Engineer: The target is a thioesterase from Bacteroidota, with the sequence: MFFDEIPIRVRYGETDQMGVVHHGNYALYLEMGRTEWLRKKGISYKEMEDDGVMLPVISMNLKFKKSALYDEVIKVKTTLPKLPSVKIEFDYEIYNENGDLLVSANTVLAFIDMKTKRPIKCPDYILEKLQS

The starting minibinder is: GENYLLTVTIEYDDDGNLTLRVYDKNGKLIYKETRYLDPDTVTYDELKNGYESFEAIADFVLQTYADKYYGYYGLPR

A model of the two together, with the target as the first chain:
């Protein structure tokens, strides 16, 4: 399965006085989506870091169409469009309760060896889980 | 595309340049800022802090253009 969807209820602290979501919180929503996507494949950031591999974001693209509002439940759809090599890419779509597209996004992350600080290929055990 | 009000890109390239770009609905670049983080010495925390700083700047830029381009309601903050 190459996509996952999670619901997120927009909290008061994530919005301005007009109830409009602060831009910086969309990056958090993307992180929540990809973290859950990976977890459902049996992959956790903590386990990767314990194994000496970090997965930092190296590129983020956000295209805003419509804002999310306080107390809406948004749906974050996260897709792995292709298997990774040194980099893993995720595509995202964020919808409101009415099914309106709010945001389209893409992130690129790199597998980094924590000791050498060099890019590495996606570890084999991760690649196997992504293919299940 | 044409259906989007604003586009934000934050990218760290192989040369060590962390760049924020913001585009309007027509694809016109309306804000750009670049910071150098040496790729041979940059730490995870330094890179994360750079992204968070640019996210805050992007929020300010979007707020500045809210009434001008898209109206206050419905525009991401």
């Amino acid at each position: 399965m190459f996509f996952d969807e999670i619901p997120i209820r927009v909290r008061y602290g994530e919005t301005d006085q007009m109830g409009v979501v602060h831009h910086g919180n969309y990056a958090l929503y993307l992180e929540m989506g990809r973290t859950e996507w990976l977890r459902k494949k049996g992959i956790s950031y903590k386990e990767m870091e314990d194994d000496g591999v970090m997965l930092p974001v190296i590129s983020m693209n956000l295209k805003f169409k419509k804002s999310a509002l306080y107390d809406e439940v948004i749906k974050v759809k996260t897709t792995l469009p292709k298997l990774p090599s040194v980099k893993i890419e995720f595509d995202y779509e964020i919808y409101n309760e009415n099914g309106d597209l709010l945001v389209s996004a893409n992130t690129v992350l790199a597998f980094i060896d924590m000791k050498t600080k060099r890019p590495i290929k996606c570890p084999d055990y991760i690649l196997e889980k992504l293919q299940s | 595309g044409e259906n989007y009000l604003l586009t934000v890109t934050i990218e760290y390239d192989d040369d060590g340049n962390l760049t924020l770009r913001v585009y309007d609905k027509n694809g016109k670049l309306i804000y750009k800022e670049t910071r150098y983080l040496d790729p041979d010495t940059v730490t995870y925390d330094e890179l994360k802090n750079g992204y968070e700083s640019f996210e805050a700047i992007a929020d300010f830029v979007l707020q500045t253009y809210a009434d001008k381009y898209y109206g206050y309601y419905g525009l991401p903050r």

Analyst: All structures and binding outcomes here are computed, not measured.

Engineer: What does Tyr51Phe do in the binder's helix?

Analyst: It gives a large predicted gain and becomes the parent sequence. Tyrosine lies against target Val57 and Ile58 and hydrogen-bonds to the backbone of Ile58 and Ser59. Phenylalanine gives up those bonds but rests against all three residues. The site seems to suit a plain aromatic ring, perhaps because the hydroxyl's bonds do not repay the cost of taking it out of water.

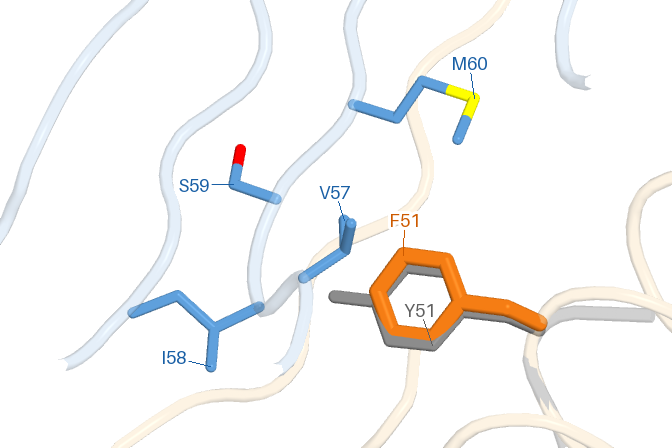
Tyr51Phe is shown with the old side chain in gray, the new one in orange, and target Val57, Ile58, Ser59 and Met60 in blue. These views use one predicted model apiece and draw its polar contacts as dashes; only those that persist from model to model count as bonds in the text.

Engineer: How about Glu11Tyr/Glu55Asp, in the binder's first strand and helix?

Analyst: Predicted affinity decreases sharply, so the pair is dropped. Tyr11 meets target Ser59, which glutamate only grazes, and binder Tyr12 gains contact with target Ile58. However, the shorter Asp55 loses glutamate's close fit against target Ala27. Either substitution could be responsible.

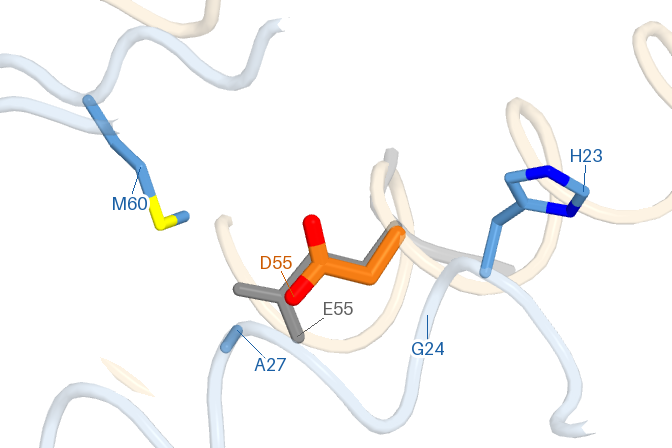
Glu55Asp is shown beside target His23, Gly24, Ala27 and Met60.

Engineer: And Glu55Asp/Tyr73Phe?

Analyst: Predicted affinity is about unchanged, and the parent sequence stays. Asp55 trades target Ala27 for His23 and Gly24, while either ring at binder loop position 73 touches target Val20 and Ser67. Since aspartate is tolerated here, Glu11Tyr may explain the previous loss, though neither design isolates it.

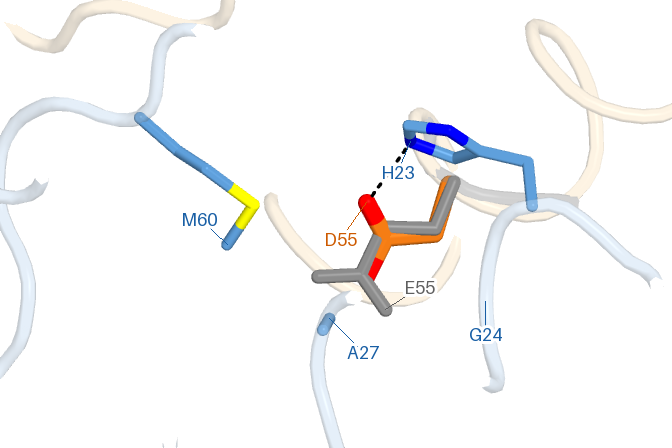
Glu55Asp appears in this design with target His23, Gly24, Ala27 and Met60.

Engineer: What happens with Leu6Ile, in the first strand?

Analyst: The calculation has no real preference, so leucine stays. Both residues make a backbone hydrogen bond with target Phe64. Isoleucine adds side-chain contact with that residue, to no evident benefit.

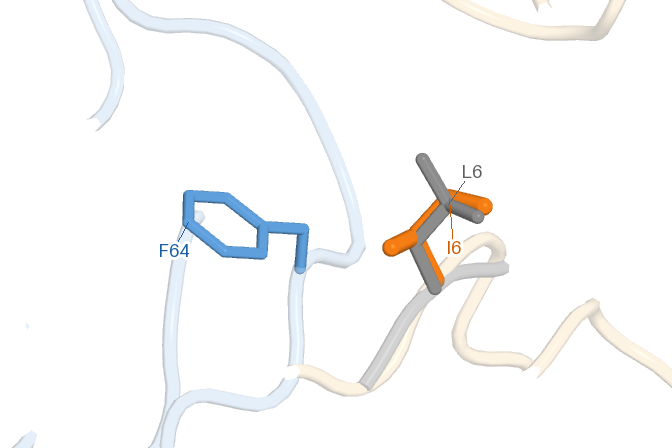
Leu6Ile is shown next to target Phe64.

Engineer: What about Gly1Leu/Leu75Phe, near the binder's two ends?

Analyst: There is no appreciable predicted change, and neither is kept. Gly1 only brushes target Lys65, as Leu75 does target Met18. Neither replacement finds a lasting contact, so the added hydrophobic bulk apparently goes unused.

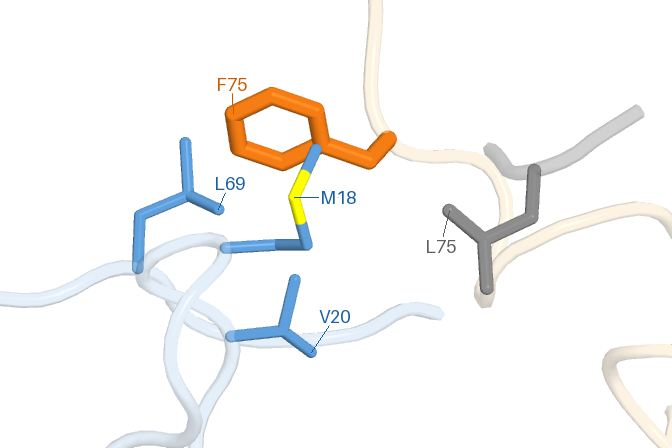
Leu75Phe is shown with target Met18, Val20 and Leu69, with the old binder overlaid on the new pose.

Engineer: How does Tyr44Met fare in the helix?

Analyst: It is about as likely to bind, by the model, and is not adopted. Methionine covers target Met54 and Pro56 as tyrosine does, suggesting that this nonpolar patch accepts either a ring or a flexible hydrophobic chain.

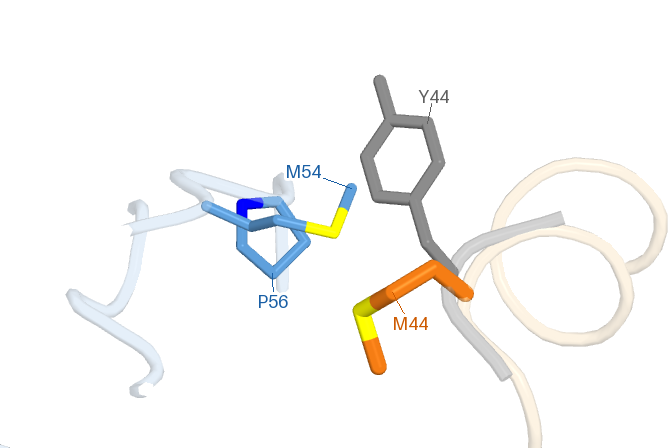
Tyr44Met is shown against target Met54 and Pro56.

Engineer: And Leu5Tyr/Tyr72Met?

Analyst: Predicted affinity holds level, so the parent sequence stands. Tyr5 retains the strand's backbone bond to target Phe64, adds hydrogen bonds to His23 and Ser67, and touches His23, Phe64, Lys65 and Lys66. Binder loop position 72 has no stable partner before or after. The contacts do not explain why the richer network brings no gain.

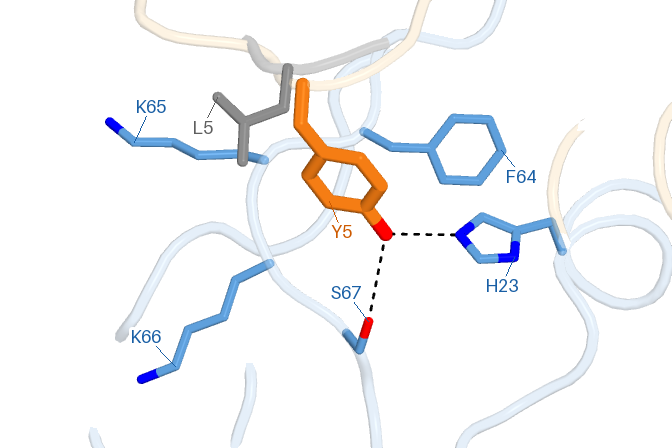
Leu5Tyr is shown among target His23, Phe64, Lys65, Lys66 and Ser67.

Engineer: What comes of Thr9Asn/Leu62Ile, in the binder's strand and helix?

Analyst: The pair is predicted to stabilize the complex, and both join the parent sequence. Asn9 loses threonine's hydrogen bond to target Asn61. Ile62 settles against target His23 and Phe64, whereas leucine has no consistent contact. Target His23 also gains a hydrogen bond from binder Asp59 and contact with binder Tyr73. Isoleucine's branching may fit these rings better, but the two substitutions are not separated.

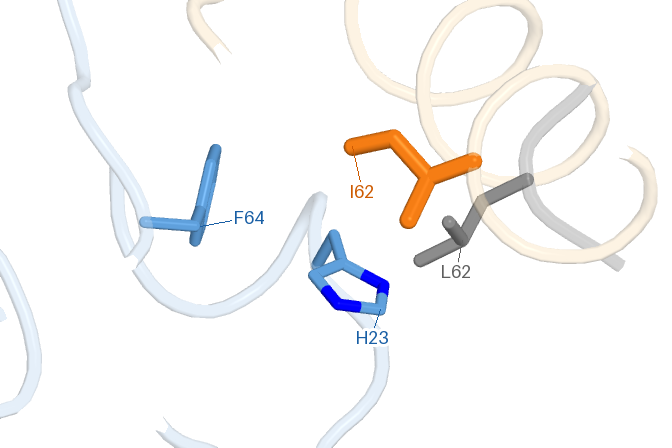
Binder Leu62Ile is shown with target His23 and Phe64.

Engineer: What does Tyr72His/Tyr73Phe do in the loop?

Analyst: It is neutral in the calculation and is left behind. Position 72 loses a faint contact with target Ser67. Phe73 gives up tyrosine's packing against target His23 and Ser67 and merely skims Asp16 and Val20. These tyrosine contacts appear dispensable.

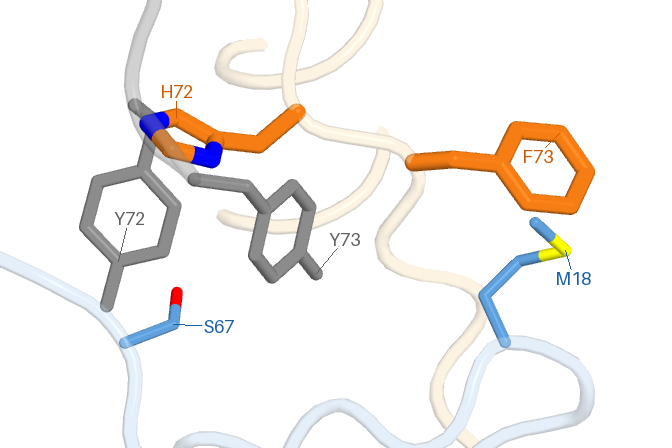
Tyr72His/Tyr73Phe is shown with target Met18 and Ser67, with the old binder superimposed on the new pose.

Engineer: How about Leu6Val/Leu47Val?

Analyst: Predicted binding is much the same, and neither carries forward. Val6 preserves the backbone bond to target Phe64. In the helix, Leu47 only grazes target Pro56, Val57 and Ile58, and valine grazes Val57 alone, so there is probably little to lose. Binder Tyr73 also slips off target His23.

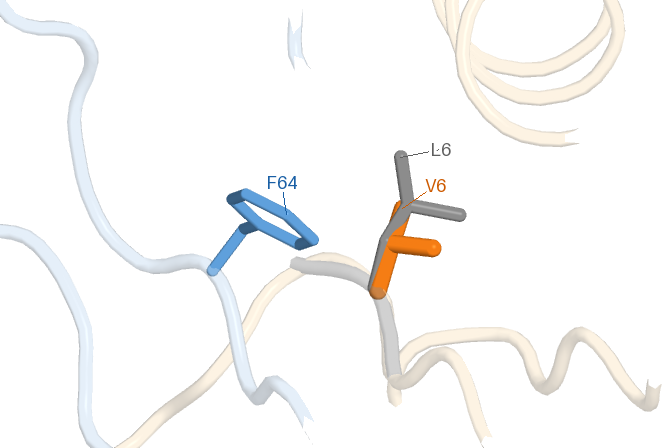
Leu6Val is shown beside target Phe64.

Engineer: And Leu6Phe/Glu55Ile?

Analyst: Predicted affinity increases, making this the parent sequence. Phe6 keeps the same backbone bond to target Phe64. Ile55 extends glutamate's contact with target Ala27 to Gly24 and Met60. Binder Asp59 loses a hydrogen bond to target His22, and binder Tyr73 leaves target Ser67. Replacing a charge with a hydrocarbon on this largely nonpolar patch plausibly helps, although Phe6 may contribute too.

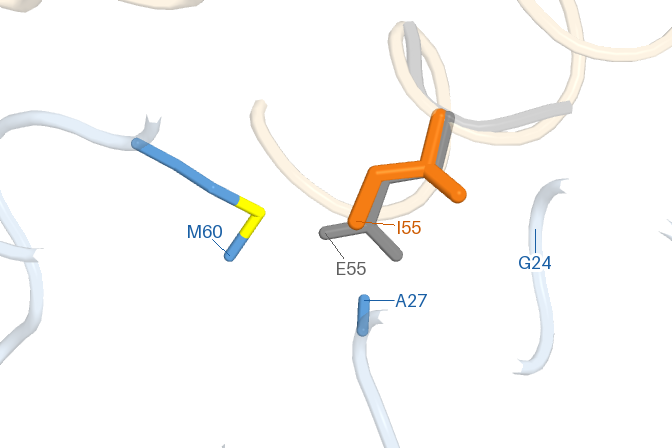
Glu55Ile is shown with target Gly24, Ala27 and Met60.

Engineer: What is the effect of Asp59Glu in the helix?

Analyst: It brings neither a predicted gain nor a loss, so aspartate stays. Aspartate touches target His22 and His23 and hydrogen-bonds to His23, including its backbone. The longer glutamate bonds instead to His22 and the Gly24 backbone, while binder Leu75 picks up target Leu69. One polar arrangement seems to replace another of similar worth.

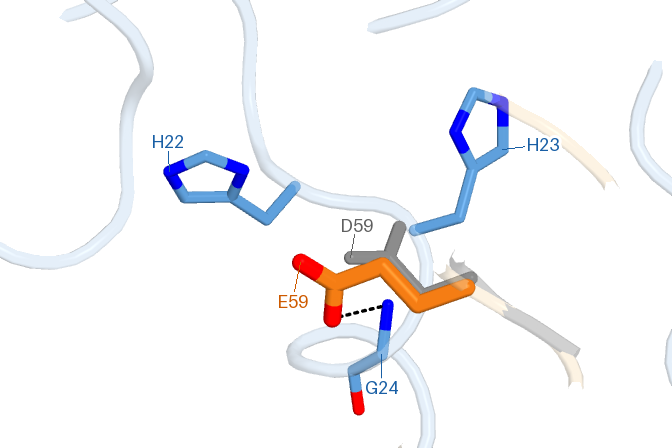
Asp59Glu is shown near target His22, His23 and Gly24.

Engineer: What about Leu5Ser, in the first strand?

Analyst: That design is less likely to bind, by the model, and is discarded. The backbone bond to target Phe64 disappears, leaving only glancing contact with Phe64 and Lys65. Neighboring binder Tyr4 also loses target Phe64 and Ser104, including its hydrogen bond to the latter. Since leucine and tyrosine both preserve the backbone bond, a large side chain may steady this end of the strand.

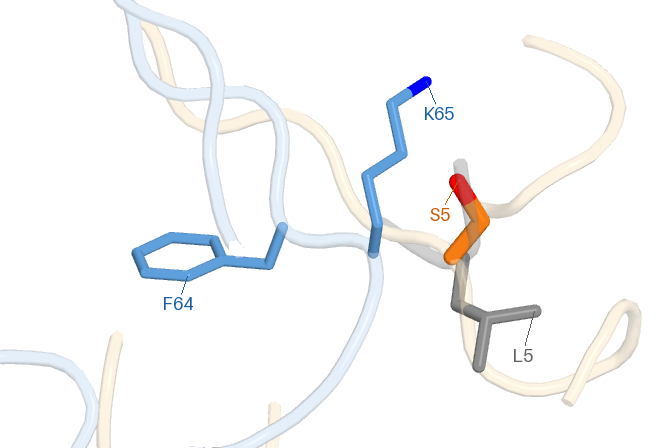
Leu5Ser is shown alongside target Phe64 and Lys65.

Engineer: How does Asp59Glu/Ile62Phe compare?

Analyst: It is disfavored by the calculation, and the parent sequence is retained. Phe62 keeps target His23 but loses Phe64. Glu59 hydrogen-bonds to target His22 and the backbone of His23 and Gly24. Binder Tyr69 and Tyr70 gain bonds to target His23 and Asp16, respectively, while binder Tyr4 loses its bond to target Ser104. Because Asp59Glu alone is neutral, the likelier cause is a bulky ring fitting poorly in isoleucine's place.

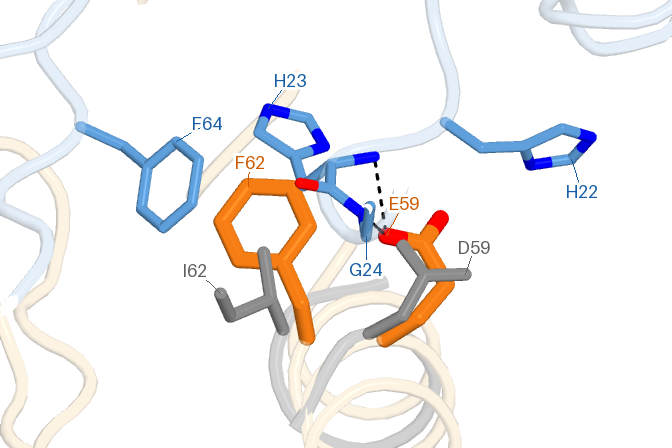
Asp59Glu/Ile62Phe is shown with target His22, His23, Gly24 and Phe64.

Engineer: And Asp40Pro/Leu75Ala, both in loops?

Analyst: Predicted affinity is essentially the same, and neither is taken up. Position 40 has no regular target contact in either form. Leu75 now lies against target His23 and Phe64, with its backbone bonded to Ser67, whereas alanine only brushes Val20, Ser67 and Leu69. The contacts leave the lack of a penalty unexplained.

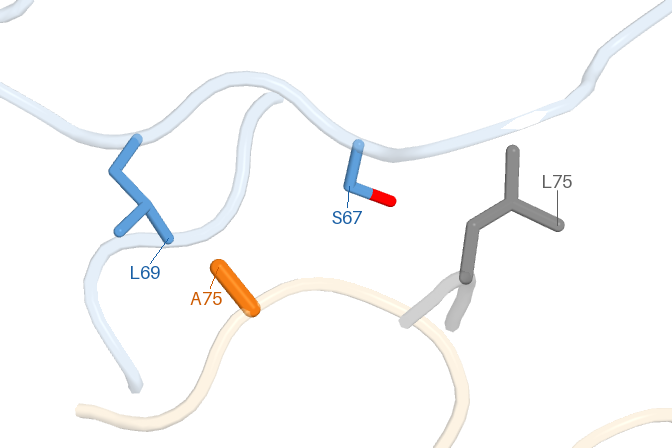
Leu75Ala is shown with target Ser67 and Leu69, with the old binder overlaid on the new pose.

Engineer: What does Val8Phe/Arg77Val do?

Analyst: The calculation rates it about even with the parent sequence, which stays. In the strand, Phe8 keeps the backbone bond to target Leu62 and broadens its packing from Phe64 to Met60 and Leu62. Binder Asn9 and Ile10 also gain contacts with target Met60. At the tail, Val77 still touches target Leu69 but loses arginine's bond to the Met18 backbone. Binder Asp59 trades packing against target His23 for a bond to the Gly24 backbone. These changes may offset one another.

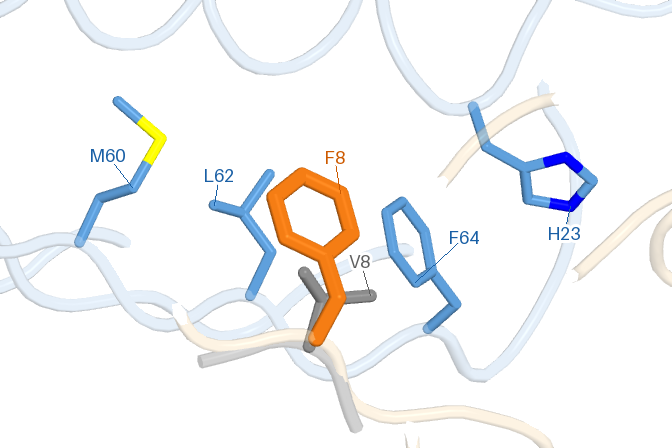
Val8Phe is shown among target His23, Met60, Leu62 and Phe64.

Engineer: Which design is best overall?

Analyst: The one carrying Leu6Phe/Thr9Asn/Tyr51Phe/Glu55Ile/Leu62Ile, a large predicted gain over the start, with a confidently modelled interface: GENYLFTVNIEYDDDGNLTLRVYDKNGKLIYKETRYLDPDTVTYDELKNGFESFIAIADFVIQTYADKYYGYYGLPR

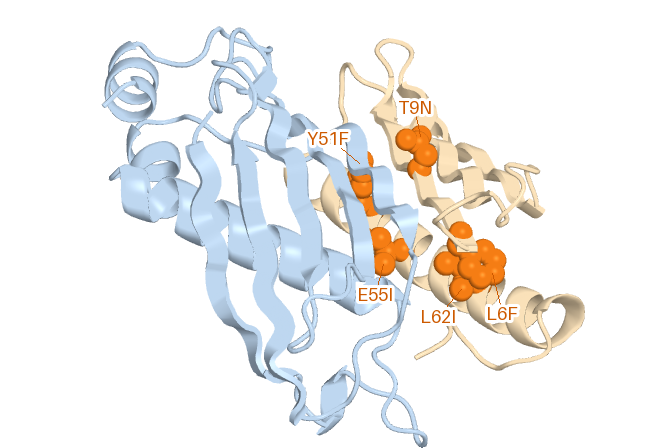
The whole final complex is shown with the target in pale blue, the binder in pale orange, and side chains that differ from the start as orange spheres.

Engineer: What does this target want from a binder?

Analyst: The predictions favor a strand paired with the target's own, with binder positions 5, 6, 8, 10 and 12 making backbone bonds along target Phe64, Leu62, Met60 and Ile58. Position 5 suits leucine or tyrosine, and position 6 accepts several hydrophobic side chains. Beside them, binder Tyr4 nestles against target Lys63, Phe64, Lys65 and Leu101 and hydrogen-bonds to Ser104.

On the binder's helix, the clearest preference is phenylalanine at 51, against target Val57, Ile58 and Ser59. Isoleucine appears favored at 55, facing target Gly24, Ala27 and Met60, and at 62, facing target His23 and Phe64, though each arrives with another substitution. Either acidic residue serves at 59, and tyrosine or methionine at 44.

The predictions argue against serine at 5, tyrosine at 51 and, less certainly, phenylalanine at 62 and tyrosine at 11. Substitutions in the binder's tail show little effect, and extra contacts alone do not ensure higher predicted affinity.